A nanobody against Mycoplasmopsis RimP, read swap by swap

The target is the C-terminal domain-containing protein RimP, a ribosome maturation factor from Mycoplasmopsis. RimP proteins help assemble the small ribosomal subunit. Every structure and every binding effect described here is computed, not measured; the effects are plausible, but they remain predictions.

Target sequence: MNWKEILQKEFGNDVFDAKIEKEDGITFLFVTSNYSDMNQVEELAKKISDFLNLNYENKMNFDSLSVQSKGVKLVYEIDELGELINEFIEVNLIKNLNKQEKFIGKLLEVNEDSILVEWNAKGQFRKQVIEKTNIKKVEKHIKF

The binder is a nanobody, a single antibody domain that usually grips its target with three loops, CDR1 to CDR3. Residues are numbered sequentially along each chain, not by an antibody scheme.

Starting binder sequence: EVQLVESGGGLVQAGGSLRLSCVASGIILEENQIAWYRQPPGNERDWVATILKSKTVYADSVKGRFTVSRDNAKNTLYLQMNSLEPEDTATYYCWDDYNEIWGQGTLVTVSS

Structure prediction before any mutation:
Amino acid sequence: MNWKEILQKEFGNDVFDAKIEKEDGITFLFVTSNYSDMNQVEELAKKISDFLNLNYENKMNFDSLSVQSKGVKLVYEIDELGELINEFIEVNLIKNLNKQEKFIGKLLEVNEDSILVEWNAKGQFRKQVIEKTNIKKVEKHIKF
Amino acid sequence: EVQLVESGGGLVQAGGSLRLSCVASGIILEENQIAWYRQPPGNERDWVATILKSKTVYADSVKGRFTVSRDNAKNTLYLQMNSLEPEDTATYYCWDDYNEIWGQGTLVTVSS
């Protein structure tokens, strides 16, 4: 039974991959979704479960269904920051700057030794230079 | 305590040059991240440049016209402003990013 082909035929590009694996004595159908949002992953999981129960009730060679995200790259290495120019980012610092442990804002420039971030300081947009050696972690900022 | 004192402002004609100074006491400028800001009349303060230990980062509007330098023996930061335009008219401030200290400012007026 080629579950990847079956699910991709029904759900298209929403299904990235599907495979059978056994973990701790339980046989799983692991489905990898192209969705990164957990609400969309959960909705896809319900749709897949309903589809399988309706059309494959006596043909399922697994005990449980697991639908998971393919993953979204959120954490970036210093040499990858060029990809984030004009994106909103969260920059966590090693040593506090302006009494901030982090800056959330738009990445304007990536220079050899520093970056330039535009952030909202209590309603006033300000620009902050941050040395690359003071960067602990950079994440793409996901607005909710 | 910690002080930053700007000087060197004045009236200058368009196309002219002016050098501002920021003298620090209570901190060592070389060990801190110091910036120049400016506040045009009736507007908010705008970032101009930040001096790091070995390099300076400039705002696009001043690149190639303004140069920041530091005299560590005098604990003084300089802003050399060339090819001045009326849009450069502002009160200029130095700012310490770590101590959150502003200077009093020095007014630069560029006449057309």

In this binder, Q33 lies in CDR1. CDR2 includes T50, L52, K53, K55, V57 and Y58, a mix of greasy, polar and positively charged side chains. CDR3 is short and acidic, with D97, Y98 and E100 among its residues. How the starting binder sits on RimP is unclear: modelling gives no placement firm enough to trust, so its contacts cannot be read. It serves as the first template, and each candidate is compared with the template of the moment.

The first candidate carries T50→L + L52→V, both in CDR2. It ranks worse than the template in predicted binding, so the template stays. One swap trades a small polar side chain for a greasy one, and the other shortens a greasy one. Neither the old nor the new binder has a dependable pose, so the contacts cannot explain the result or separate the two swaps.

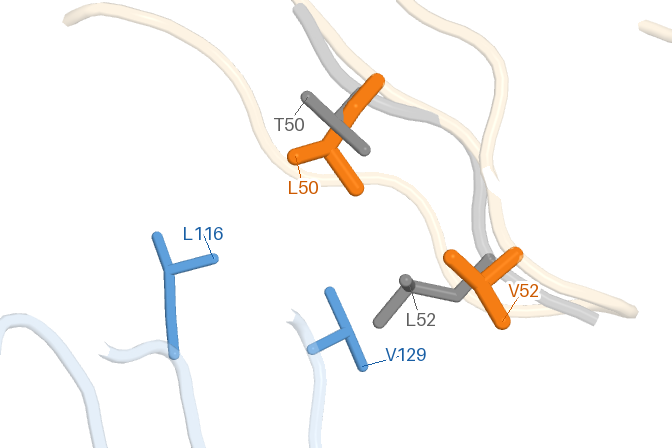
T50→L + L52→V near target residues L116 and V129, with the old side chains gray, the new ones orange and the target's residues blue; the old binder is laid onto the new pose. Throughout, dashed lines are the polar contacts of just the one model drawn; only those that persist from model to model count as bonds in the text.

The next candidate combines T50→I in CDR2 with Y98→N in CDR3. It too scores below the template, which is kept. The second swap gives up an aromatic ring for a small polar amide, but with no reliable placement before or after, any link between that loss and the outcome would be guesswork.

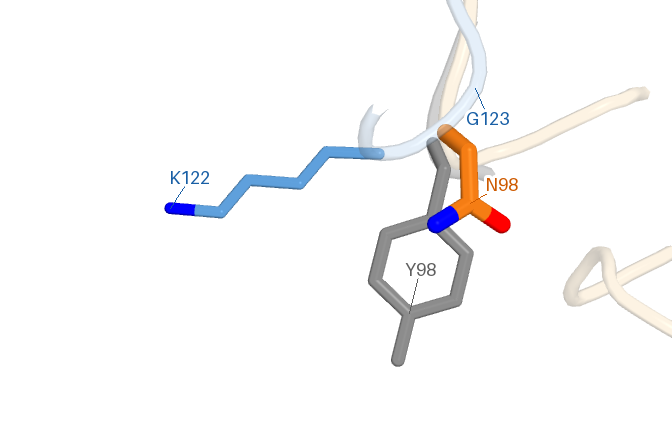
T50→I + Y98→N, showing the Y98→N site near target residues K122 and G123, with the old binder laid onto the new pose.

Now a single swap in CDR2, V57→A. This candidate is predicted to improve binding by a large margin and becomes the new template. The model now settles into a confident pose, in which A57 rests against the target's L116. A small nonpolar side chain is compatible with that greasy neighbor, but V57 had no trustworthy pose to compare, so why alanine does better remains open.

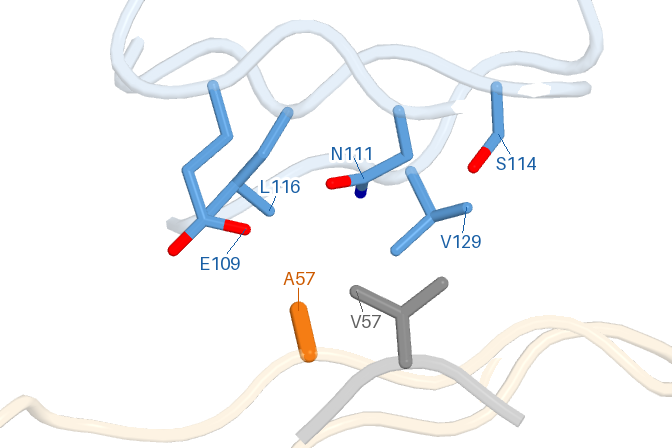
V57→A near target residues E109, N111, S114, L116 and V129.

In CDR3, D97→E lengthens an acidic side chain and keeps its charge. The candidate ranks worse, and D97 stays in the template. D97 only grazes the target's N98 and R126, whereas E97 presses against both and forms a salt bridge with R126. Elsewhere, though, the backbone of Y98 loses its hydrogen bonds to the target's N98 and K99, and E100 no longer rests on R126. Perhaps the longer acid gains its own contact at its neighbors' expense.

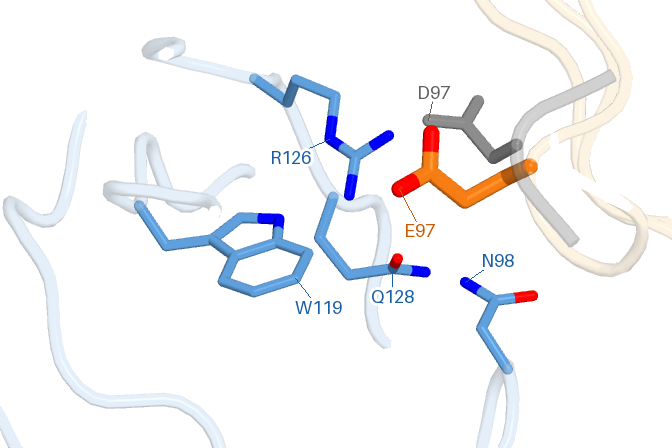
D97→E near target residues N98, W119, R126 and Q128.

At the end of CDR2, Y58→D replaces a large aromatic side chain with a small acid. Predicted binding is essentially unchanged, and the template is retained. Before and after, residue 58 makes only slight contact with the target's E109. The backbone of Y98 loses its hydrogen bond to K99, with no visible cost. A side chain that touches so little probably has little to lose.

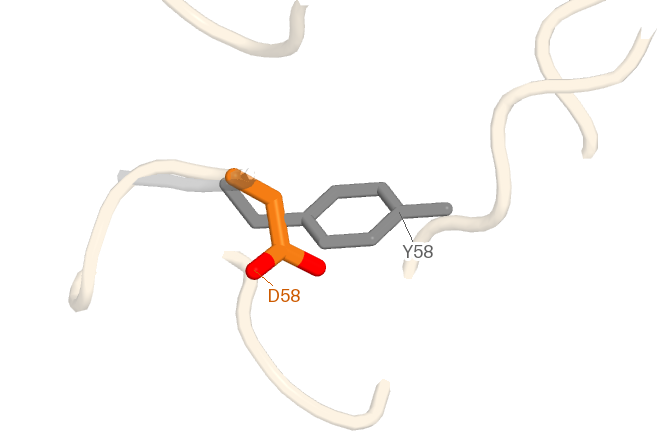
Y58→D, where no target residue is close enough to be drawn.

Back at position 97, D97→S swaps the acid for a small, uncharged polar side chain. This candidate is predicted to impair binding severely, so D97 remains. The template's light contact with N98 and R126 gives way to a model with no dependable placement. Losing a negative charge beside the positively charged R126 is a likely reason.

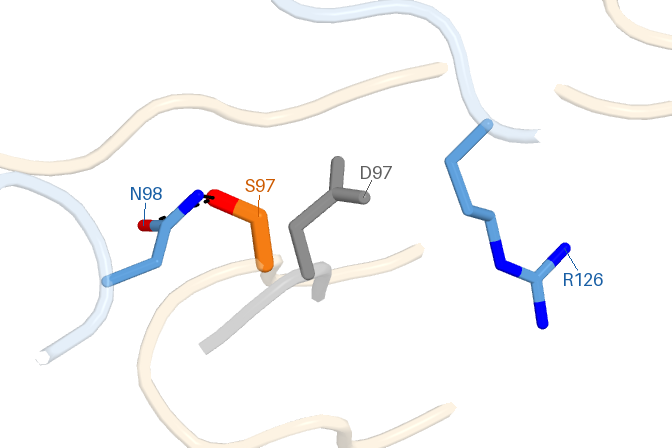
D97→S near target residues N98 and R126.

Another candidate pairs A57→Y in CDR2 with D97→N in CDR3. It scores far below the template, which carries on unchanged. In the template, A57 sits against L116 and D97 brushes N98 and R126; in the candidate, neither new residue can be placed with confidence. One swap adds a bulky ring and the other removes a charge, and the pair cannot show which does the harm.

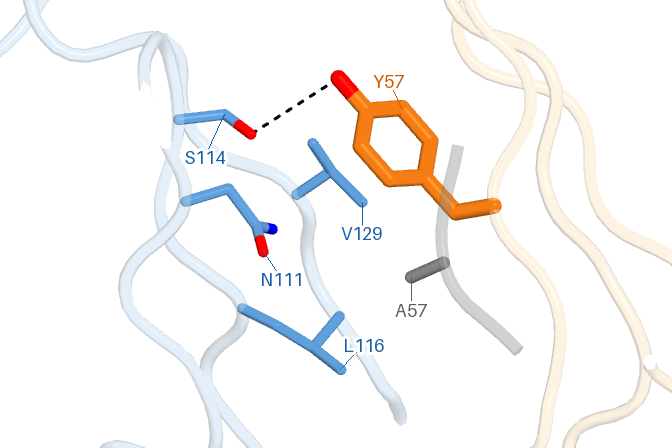
A57→Y + D97→N, showing the A57→Y site near target residues N111, S114, L116 and V129.

L52→S puts a small polar side chain in place of a greasy one in CDR2. The predicted loss is large, and L52 stays. In the template it lies against the target's L97 and V129, both nonpolar. With serine, the confident pose is gone. Serine has little greasy surface to offer those two residues, which probably accounts for at least part of the drop.

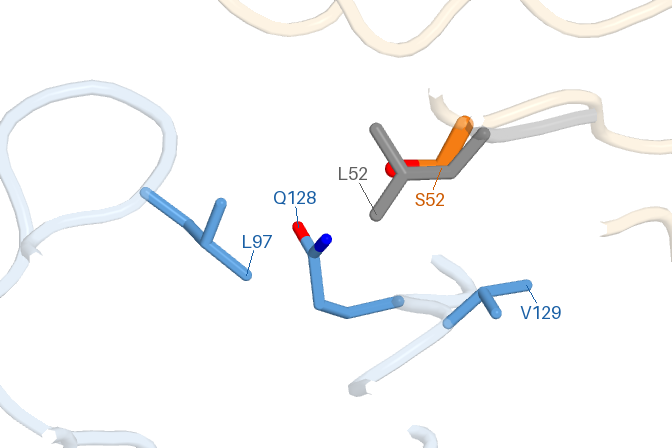
L52→S near target residues L97, Q128 and V129.

D97→A tests the CDR3 acid again, this time with a small nonpolar replacement. The candidate ranks far worse and the template holds. As with serine, the light contact with N98 and R126 is replaced by an uncertain placement. Alanine and serine differ in polarity but both lack the negative charge, which suggests that the charge near R126 matters.

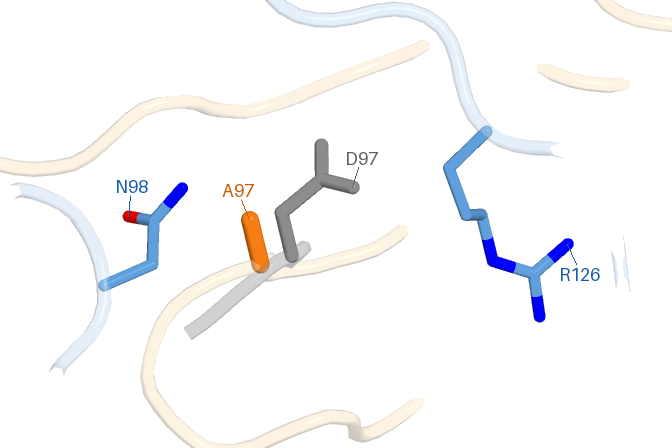
D97→A near target residues N98 and R126.

K53→I replaces a positively charged CDR2 side chain with a greasy one. It is predicted to impair binding by a wide margin, so K53 is kept. In the template K53 forms a salt bridge with the target's E131; the isoleucine version has no pose to rely on. An uncharged side chain cannot pair with that acid, a plausible reason for the fall.

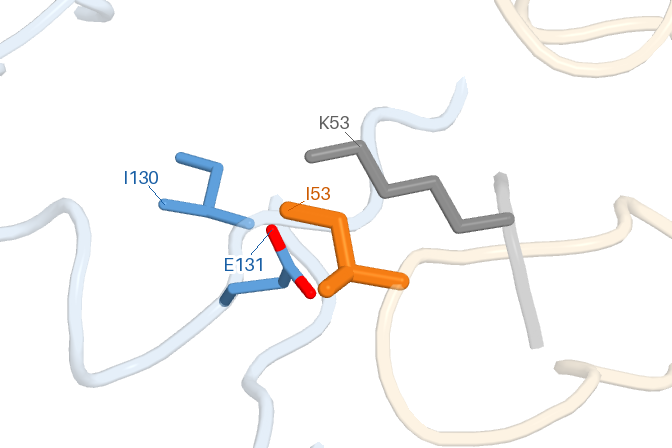
K53→I near target residues I130 and E131, with the variant laid onto the earlier design's pose.

Two positions along, K55→N also removes a positive charge, but leaves a polar amide. This candidate ranks better and becomes the new template. K55 had a salt bridge with the target's D113 and rested on S114 and V129. N55 gives up the salt bridge and the V129 contact, keeps S114 and adds a hydrogen bond to it. A shorter polar side chain may simply suit S114 better, though the tally of contacts alone would not have foretold the gain.

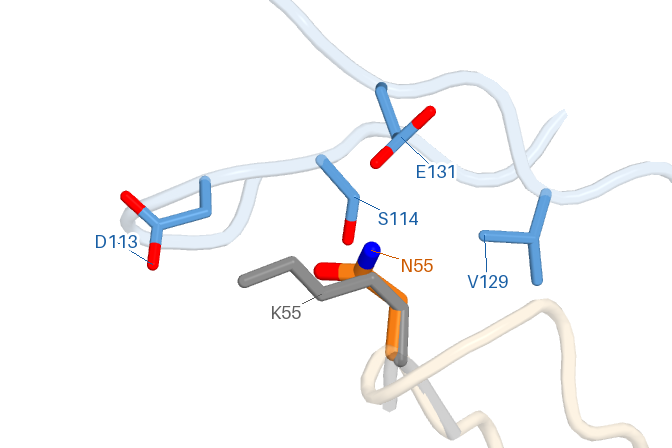
K55→N near target residues D113, S114, V129 and E131.

The next candidate joins L52→M in CDR2 with E100→Q in CDR3. It scores far below the template, which is retained. L52 had been lying against L97 and V129, and E100 had been paired with R126 in a salt bridge; both contacts disappear along with the confident pose. Methionine is still nonpolar, while glutamine loses the charge needed to pair with R126, but the two effects cannot be separated here.

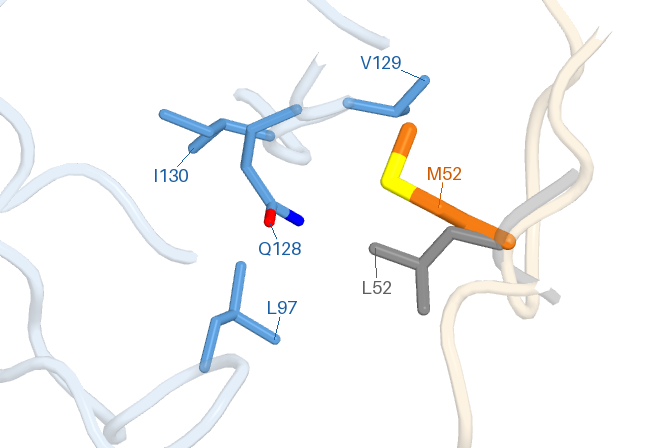
L52→M + E100→Q, showing the L52→M site near target residues L97, Q128, V129 and I130, with the variant laid onto the earlier design's pose.

At the end of CDR2, A57→H + Y58→W brings in two aromatic side chains. Together they are predicted to improve binding, and both enter the template. A57 touched only L116; H57 hydrogen-bonds to E109, N111 and S114 and also rests on I115, L116 and V129. W58, like Y58, merely skims E109. Elsewhere, W47 now meets L116, the backbone of T56 hydrogen-bonds to N111, and D97 hydrogen-bonds to N98, while the Y98 backbone loses its bond to N98. Histidine can offer both polar and ring contacts, which fits this mixed patch, but the pair does not prove which swap brings the gain.

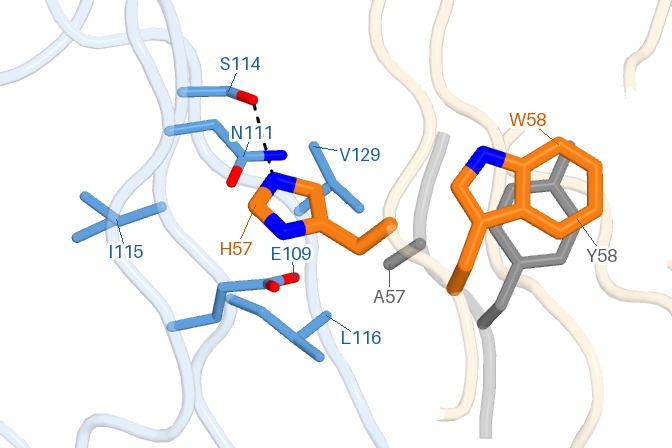
A57→H + Y58→W near target residues E109, N111, S114, I115, L116 and V129.

H57→N then changes position 57 alone, with W58 in place. The candidate ranks far worse, and H57 stays. N57 keeps a hydrogen bond to E109 and a contact with L116, but loses its bonds to N111 and S114 and its contacts with I115 and V129. The T56 backbone bond to N111 and the D97 bond to N98 also vanish, although N55 now reaches V129. Asparagine is polar but smaller and has no ring, so it probably cannot cover the same patch.

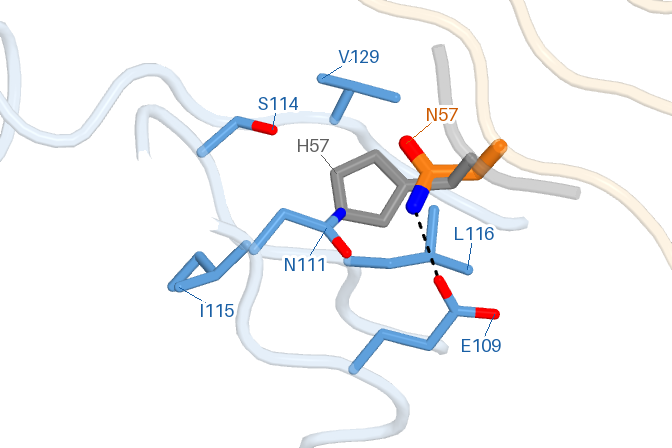
H57→N near target residues E109, N111, S114, I115, L116 and V129.

In CDR1, Q33→T shortens a polar side chain. Predicted binding stays about level, and Q33 is retained. Q33 hydrogen-bonds to the backbone of the target's K127 and V129 and to Q128, and also rests on Q128. T33 keeps only the Q128 contacts, and the T56 backbone loses its bond to N111. Why these losses cost so little is not clear from the contacts.

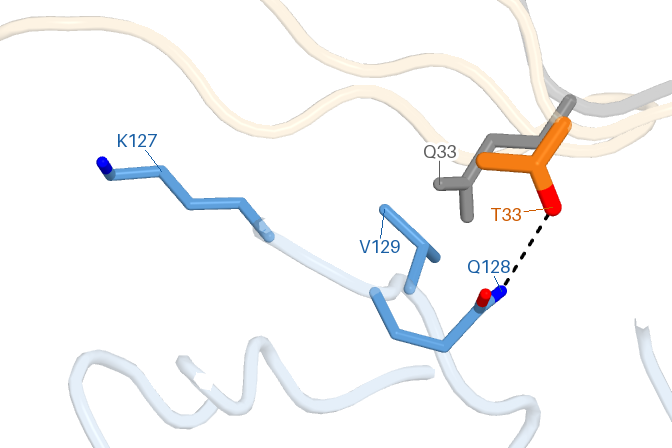
Q33→T near target residues K127, Q128 and V129.

The best design overall is therefore the template carrying K55→N, V57→H and Y58→W relative to the start, and it is predicted to bind far better than the starting binder.

Final binder sequence: EVQLVESGGGLVQAGGSLRLSCVASGIILEENQIAWYRQPPGNERDWVATILKSNTHWADSVKGRFTVSRDNAKNTLYLQMNSLEPEDTATYYCWDDYNEIWGQGTLVTVSS

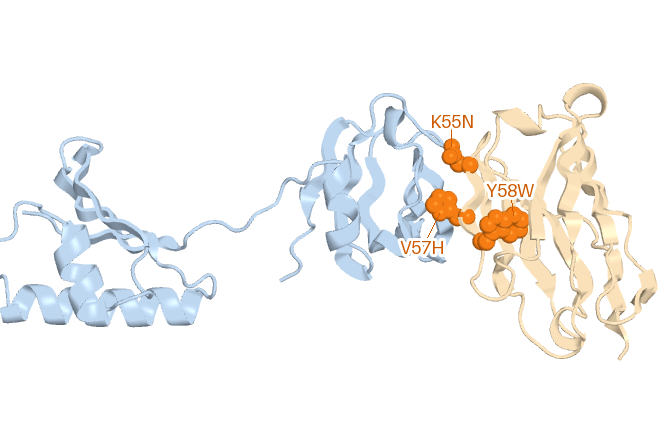
The whole final complex, with the target pale blue, the binder pale orange and the side chains that differ from the start shown as orange spheres.

What does this surface of RimP want from a binder? The predictions favor a CDR2 that matches a mixed patch, supported by an acidic CDR3. At position 52 they favor leucine against L97 and V129; serine is strongly disfavored, while valine and methionine did poorly only alongside other swaps. At 53 they favor a positive charge facing E131, and greasy isoleucine is to be avoided. At 55, asparagine beside S114 is preferred to lysine, even at the cost of a salt bridge.

Position 57 is the most telling. Histidine, which makes both polar and nonpolar contacts across E109 to L116 and V129, is favored over asparagine. Alanine is much better than valine, and tyrosine fared badly only together with a CDR3 change.

In CDR3, the predictions favor aspartate at 97, near N98 and R126. Losing its charge to serine or alanine is very costly, and even the longer glutamate is a step down. E100 also pairs with R126, so keeping an acid there seems prudent, though its one replacement was never tested alone. Positions 33 and 58 look more forgiving: threonine for Q33, and aspartate for Y58, changed little, and the separate value of W58 is unknown. The broad lesson is to match charge to E131 and R126, keep a greasy side chain over L97 and V129, and judge a new contact by what its neighbors lose.